# Fitting a nanobody to an acidic helix and the strand beside it

A protein surface crowded with carboxylates is an awkward thing to bind. Those groups are comfortable in water, and a partner that covers them has to offer hydrogen bonds or opposite charges in return, while also fitting the shape beneath. Here the surface belongs to a bacterial DUF503 domain-containing protein, and the binder is a 115-residue nanobody.

Target sequence: MLVGVLQLDLNIYQVASLKGKRAVVRKILGRLRNRFPVSAAEVGLYDSWQRAALGFSVVAVERGQIEALFEKIEAEIEGSGLADLGERRAEILSF

Starting nanobody: EVQLVESGGGLVQTGDSLRLSCAASGSTSSIYAMAWFRQAPGKQRELVARVSDKGIIHYADFAKVRFTISRDTAKQTVYLQMSSLRPEDTAVYYCAVNTQRSRYWGQGTQVTVSS

Predicted complex (target, then binder):
């Protein structure tokens, strides 16, 4: 059994307040949870108006399934027009 | 650091094809994805297509039928083959790459499609 973990830093476009940033992050997380079989949450950069850190986890039997899923998540975020991708950390754990 | 050089843009007519190229140089060993974005005047930049170092490809809905992304890993070069071009495809096309630590952007190449 494999567990995939992904953390993505985002640069949020055209936001002028912390309230505005939280609304965008909520929209992004809602889309991702609806489209993909992942656990997802904001996990850092809470005080930044223009950045957010998102965390994701998934269980699968093959490494390629996890890698493909994470790349689709990244493309969905970039295709949203709401944020750009920054730093990426990913790990696939065997249990 | 990674440097990106785009080429292949220009003025074409409706229905034409065009192939964009983007070569990456510098510290390229950590690149895990390469992509094409576009930005029309007055609009937000949008993803066109993305390809990973493992060959996994993702297209925006508008690009699925008419555009093909490919990557030459040996040359660290990504291509965008565009066919059946329309005036609405007029934009600056940007190459982008991701490393574990950073995103890098090219300067952009103009594509103009006339009727």

Residues are numbered sequentially along each chain, without an antibody numbering scheme. On the target, a helix presents Glu67, Glu71, Glu74 and Glu78, and a neighboring strand runs from Asp84 to Arg88. The nanobody's CDR2 loop lies against the helix, while CDR1 and CDR3 reach the strand.

Every structure and outcome here is a computational prediction, and none has been tested experimentally. Each candidate adds one nanobody mutation to the best design so far and is compared with that design.

## The helix glutamates and the edge of the strand

The first candidate, R50E, ranks worse than the starting design. The nanobody's Arg50, in CDR2, forms salt bridges with the target's Glu74 and Glu78. With glutamate there, the calculation finds no reliable way to seat the binder, plausibly because a negative charge now faces two others.

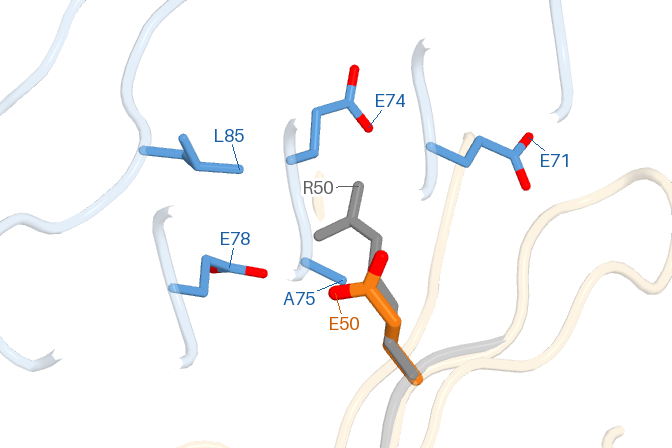
R50E laid onto the earlier design's pose near the target's Glu74 and Glu78, with the old side chain gray, the new one orange and target residues blue. Dashes in these pictures mark polar contacts in a single prediction; the discussion ignores those that don't recur across predictions.

Q100H, in CDR3, leaves predicted affinity about where it was. Gln100 makes a backbone-to-backbone hydrogen bond with the target's Arg88, and histidine keeps it. A bond between main chains need not depend much on the side chain attached.

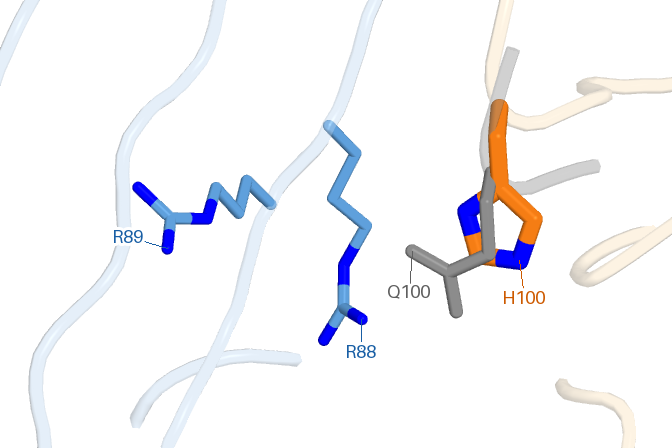
Q100H beside the target's Arg88 and Arg89.

R103K is predicted to improve binding greatly and becomes the best design so far. Arg103, in CDR3, forms salt bridges with the target's Glu78 and Asp84, linking helix and strand. Lysine preserves both and also packs against Asp84, while the nanobody's Arg50 gains contact with Ala75. The smaller charged tip may simply fit better between the two carboxylates.

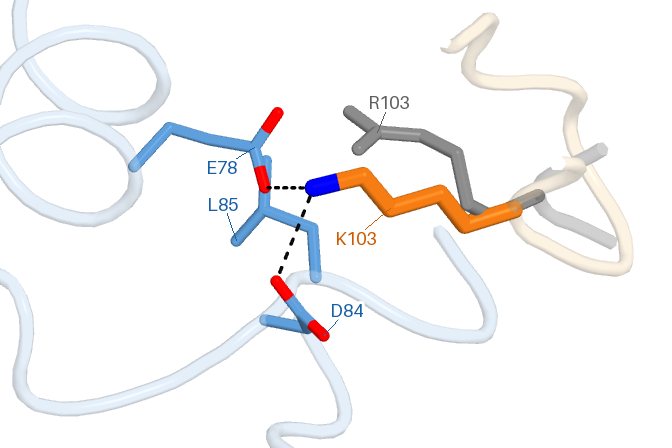
R103K with the target's Glu78, Asp84 and Leu85.

## Where CDR1 and CDR2 meet the target

With Y32G, predicted affinity falls sharply. Tyr32, in CDR1, rests against the target's Arg88, and the glycine variant has no dependable modelled pose. An aromatic ring offers arginine a broad surface to lie on, and glycine has nothing to put in its place.

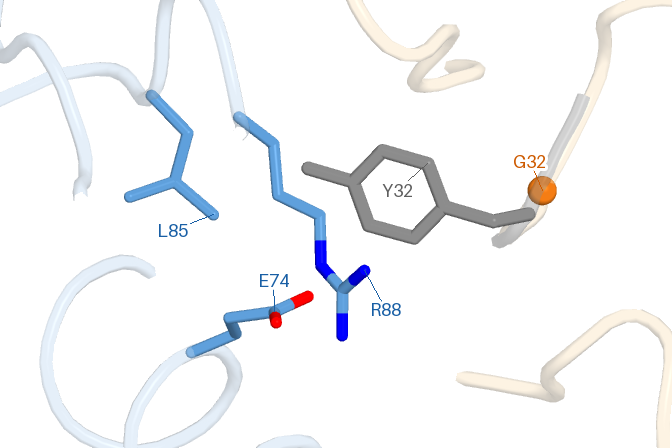
Y32G near the target's Glu74, Leu85 and Arg88.

R50L is strongly disfavored by the calculation. At this stage the nanobody's Arg50 packs against Glu74 and Ala75 and pairs its charge with Glu74 and Glu78. With leucine, the binder's placement becomes uncertain. A hydrocarbon side chain probably cannot compensate carboxylates for the water they lose.

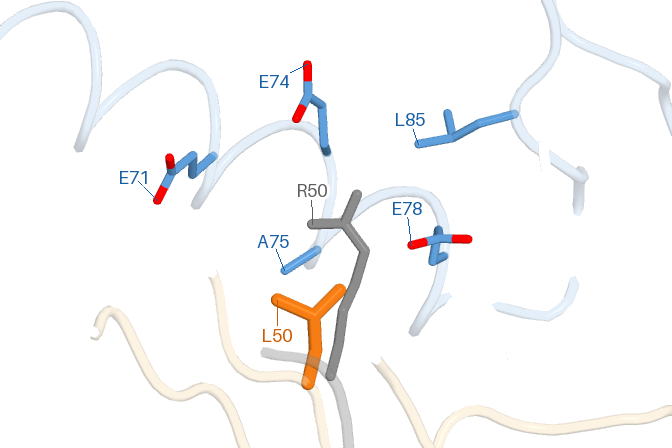
R50L facing the target's Glu74, Ala75 and Glu78.

Y32D ranks far worse. In principle an aspartate could pair with the target's Arg88, which the tyrosine packs against, but no trustworthy complex emerges. Aspartate is short, lacks the ring, and brings negative charge to an already acidic neighborhood.

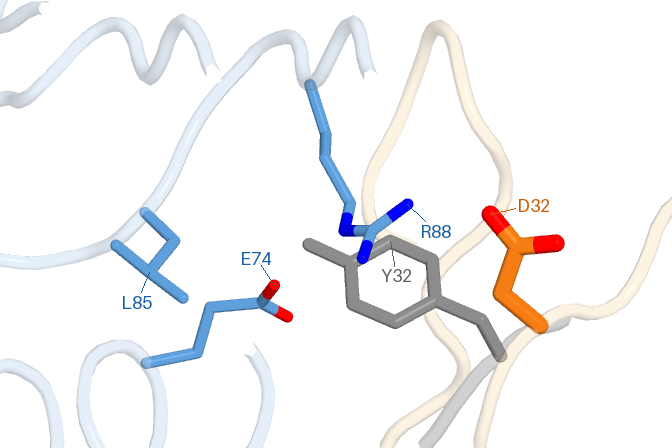
Y32D with the target's Glu74, Leu85 and Arg88.

Y32T is computed to be highly unfavorable, again without a well-defined pose. Threonine has a hydroxyl, as tyrosine does, but much less surface to offer the target's Arg88. The common thread among the three replacements seems to be the loss of a large aromatic side chain.

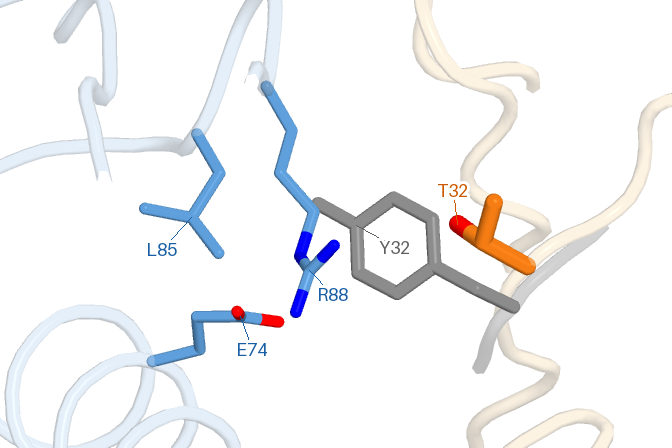
Y32T beside the target's Glu74, Leu85 and Arg88.

## CDR3 along the strand

Q100Y makes no appreciable difference to predicted binding. Like glutamine and histidine, tyrosine holds the main-chain hydrogen bond to the target's Arg88. Three quite different side chains giving the same result suggest that the backbone does the work here.

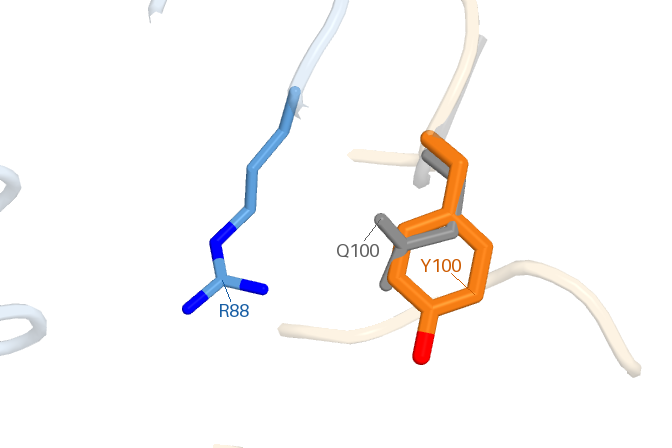
Q100Y next to the target's Arg88.

The calculation is also indifferent to R101L. The nanobody's Arg101 has a salt bridge with the target's Glu87, which leucine exchanges for a packing contact with the same residue. Either the packing makes up the difference or the bridge is worth little, as is common for charge pairs exposed to water.

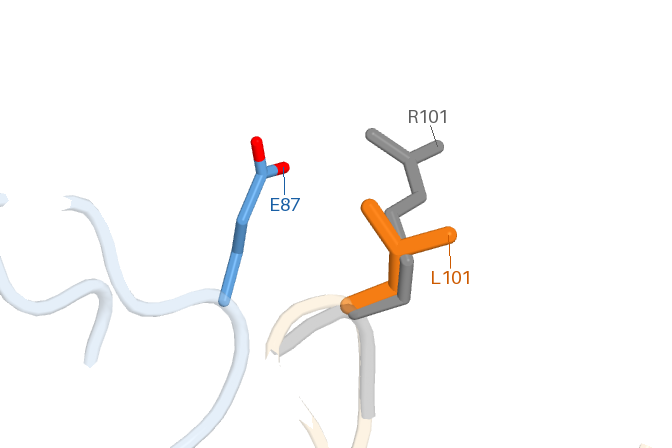
R101L alongside the target's Glu87.

N98G is predicted to impair binding severely. Asn98, in CDR3, only grazes the target's Glu78 and Leu85, yet the glycine variant cannot be placed with confidence. Such light contacts do not explain the result. Asparagine may help hold the loop in shape, or glycine may make it too flexible.

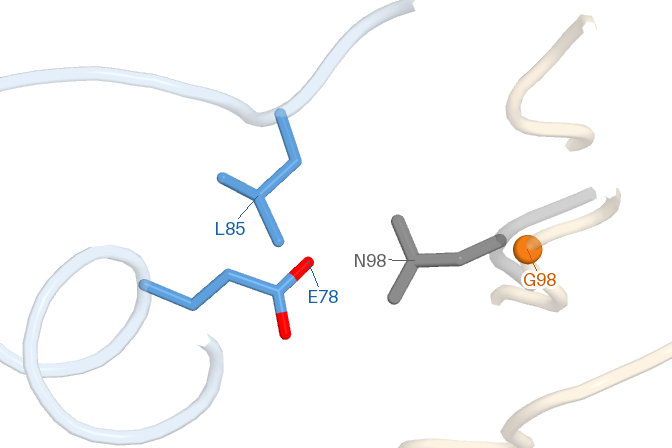
N98G near the target's Glu78 and Leu85.

R101F ranks about level with the best design so far. Phenylalanine gives up the salt bridge to the target's Glu87 and merely brushes Gly86 and Glu87. Since little replaces the bridge this time, it looks dispensable, and Arg101 stays without being essential.

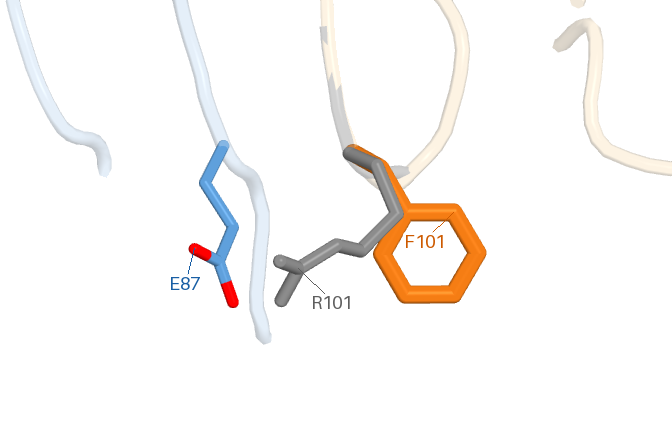
R101F by the target's Glu87.

## The carboxylates around Glu78

Predicted affinity drops steeply with K103Y. The nanobody's Lys103 bridges Glu78 and Asp84 and packs on the latter, whereas the tyrosine variant yields no convincing pose. Arginine and lysine both supply a positive charge to this pair of acids, which a bulky neutral ring cannot do.

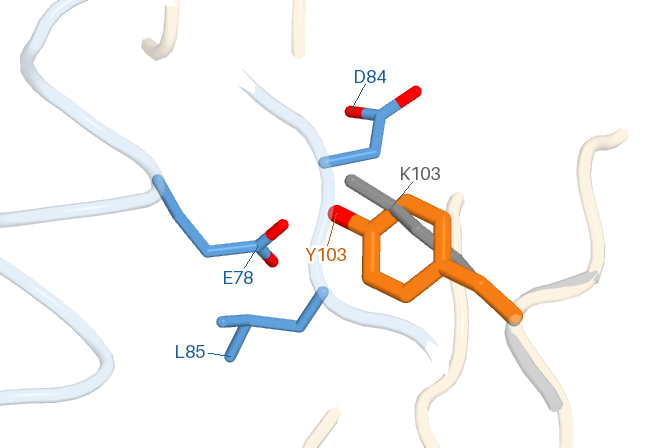
K103Y laid onto the earlier design's pose, with the target's Glu78, Asp84 and Leu85.

R50K, though it conserves charge, ranks far worse. Lysine keeps the salt bridges to the target's Glu74 and Glu78 but loses arginine's packing on Glu74 and Ala75. Elsewhere in the nanobody, Leu47 shifts its contact from Glu78 to Ala75, Gln44 loses a hydrogen bond to the backbone of Gly81, and Ser52 stops packing on Glu71.

Position 50 therefore appears to need arginine's reach and broad, flat guanidinium group, which glutamate, leucine and lysine all lack. The very swap favored at position 103 is disfavored here.

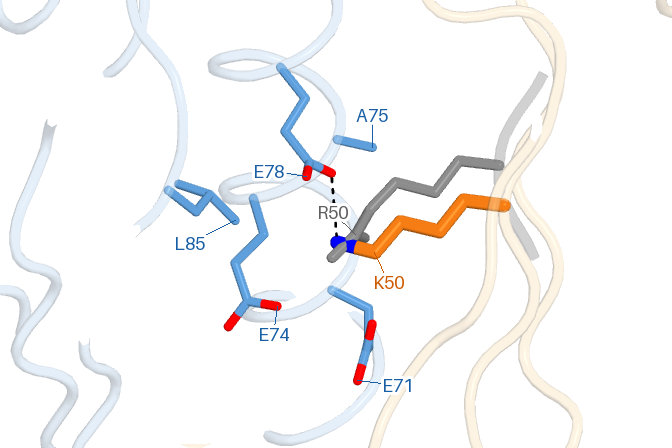
R50K facing the target's Glu71, Glu74, Ala75 and Glu78.

## Glu71 and the loops around the site

S52G is favored by the calculation and is carried forward as the best design so far. Ser52, in CDR2, packs against the target's Glu71 and hydrogen-bonds to it. Glycine bonds to Glu71 through its backbone instead, and the backbones of the nanobody's Asp53 and Lys54 join in.

The close approach between the like charges of Asp53 and Glu71 also disappears, and Tyr32 gains packing on Glu74, although Arg50 loses its salt bridge to Glu78. Removing the serine side chain seems to let the loop cradle the carboxylate with its main-chain NH groups.

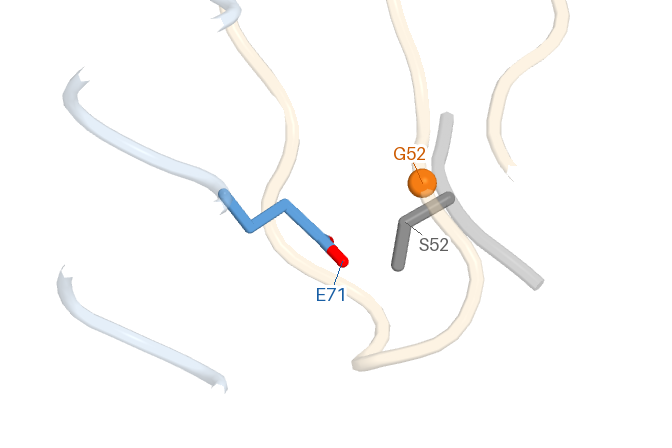
S52G at the target's Glu71.

T99V, in CDR3, is computed to be very unfavorable. Threonine and valine are similar in shape, and both make only marginal contact with the target's Gly86, so the local contacts offer no explanation. Farther away, the nanobody's Gly55 loses its backbone bond to Glu71, and Asp53 again sits close to that glutamate.

Tyr32 gains a hydrogen bond to the backbone of Gly86 and Arg50 a salt bridge with Glu74, evidently without making up the loss. The threonine hydroxyl may help set a loop shape that affects how the whole binder sits.

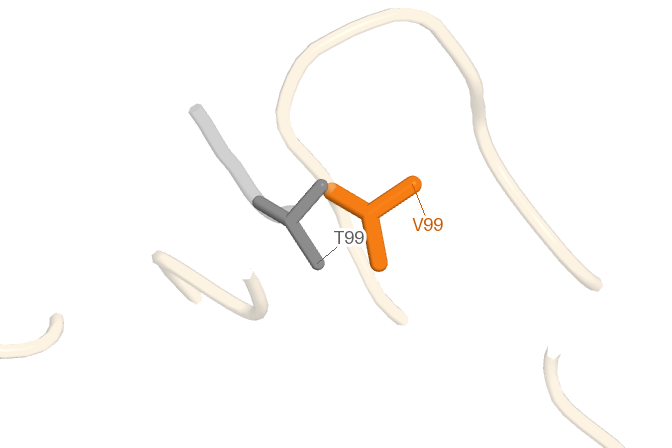
T99V, with no target residue close enough to be drawn.

Predicted affinity rises with K54Y, which becomes the best design so far. Lys54, in CDR2, packs on the target's Glu67 and Glu71, forms a salt bridge with Glu67 and bonds to Glu71 through its backbone. Tyrosine retains the packing and the backbone bond, and replaces the salt bridge with a hydrogen bond. Its stiff ring may cover this end of the helix better while still giving Glu67 a polar partner.

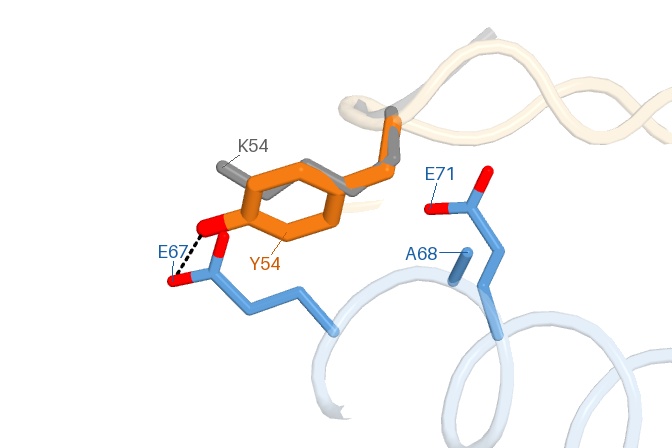
K54Y against the target's Glu67, Ala68 and Glu71.

G55A is computed to be essentially neutral and is not kept. Alanine preserves the backbone hydrogen bond that the nanobody's Gly55 makes to Glu71, and Gly52 picks one up as well. The loop apparently has room for a methyl group here but gains nothing overall.

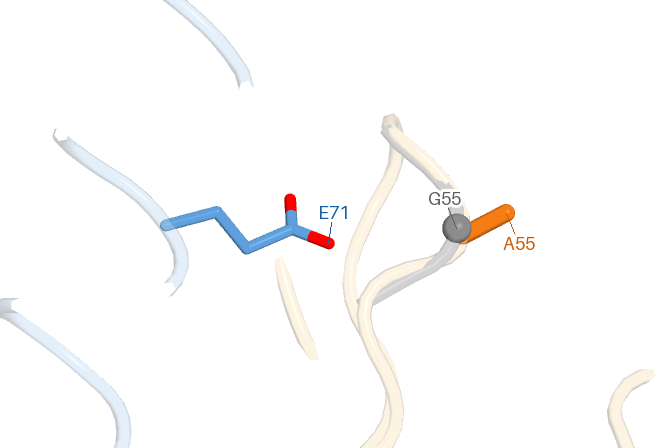
G55A beside the target's Glu71.

## The complex as a whole

The best design overall combines R103K, S52G and K54Y. It ranks far better than the starting nanobody, and its interface is predicted with confidence.

Final nanobody: EVQLVESGGGLVQTGDSLRLSCAASGSTSSIYAMAWFRQAPGKQRELVARVGDYGIIHYADFAKVRFTISRDTAKQTVYLQMSSLRPEDTAVYYCAVNTQRSKYWGQGTQVTVSS

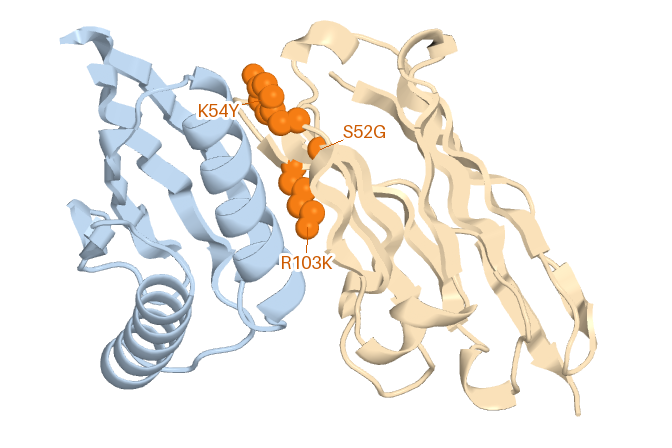
The whole final complex, with the target pale blue, the nanobody pale orange and the side chains that differ from the start shown as orange spheres.

## What this target wants from a binder

Along the helix, the predictions favor a CDR2 loop that surrounds the target's Glu71 with backbone hydrogen bonds, made in the final design by nanobody residues 53 to 56. Glycine at 52 appears to make room for this, and tyrosine at 54 suits Glu67. Position 50 calls for arginine, which ends up packing across Glu74, Ala75 and Glu78 without salt bridges, a further sign that its shape matters.

Toward the strand, the predictions favor lysine at nanobody position 103, between the target's Glu78 and Asp84, and tyrosine at 32, against Glu74 and Arg88. Position 100 contributes through its backbone, and positions 100, 101 and 55 tolerate the substitutions tried.

The changes to avoid, according to the calculation, are replacing Arg50 even with lysine, shrinking Tyr32, and trading the charge at 103 for a neutral ring. Asn98 and Thr99 are also best kept, however little they touch the target. Even on this acidic surface, the predictions reward positive charge only where the side chain carrying it fits.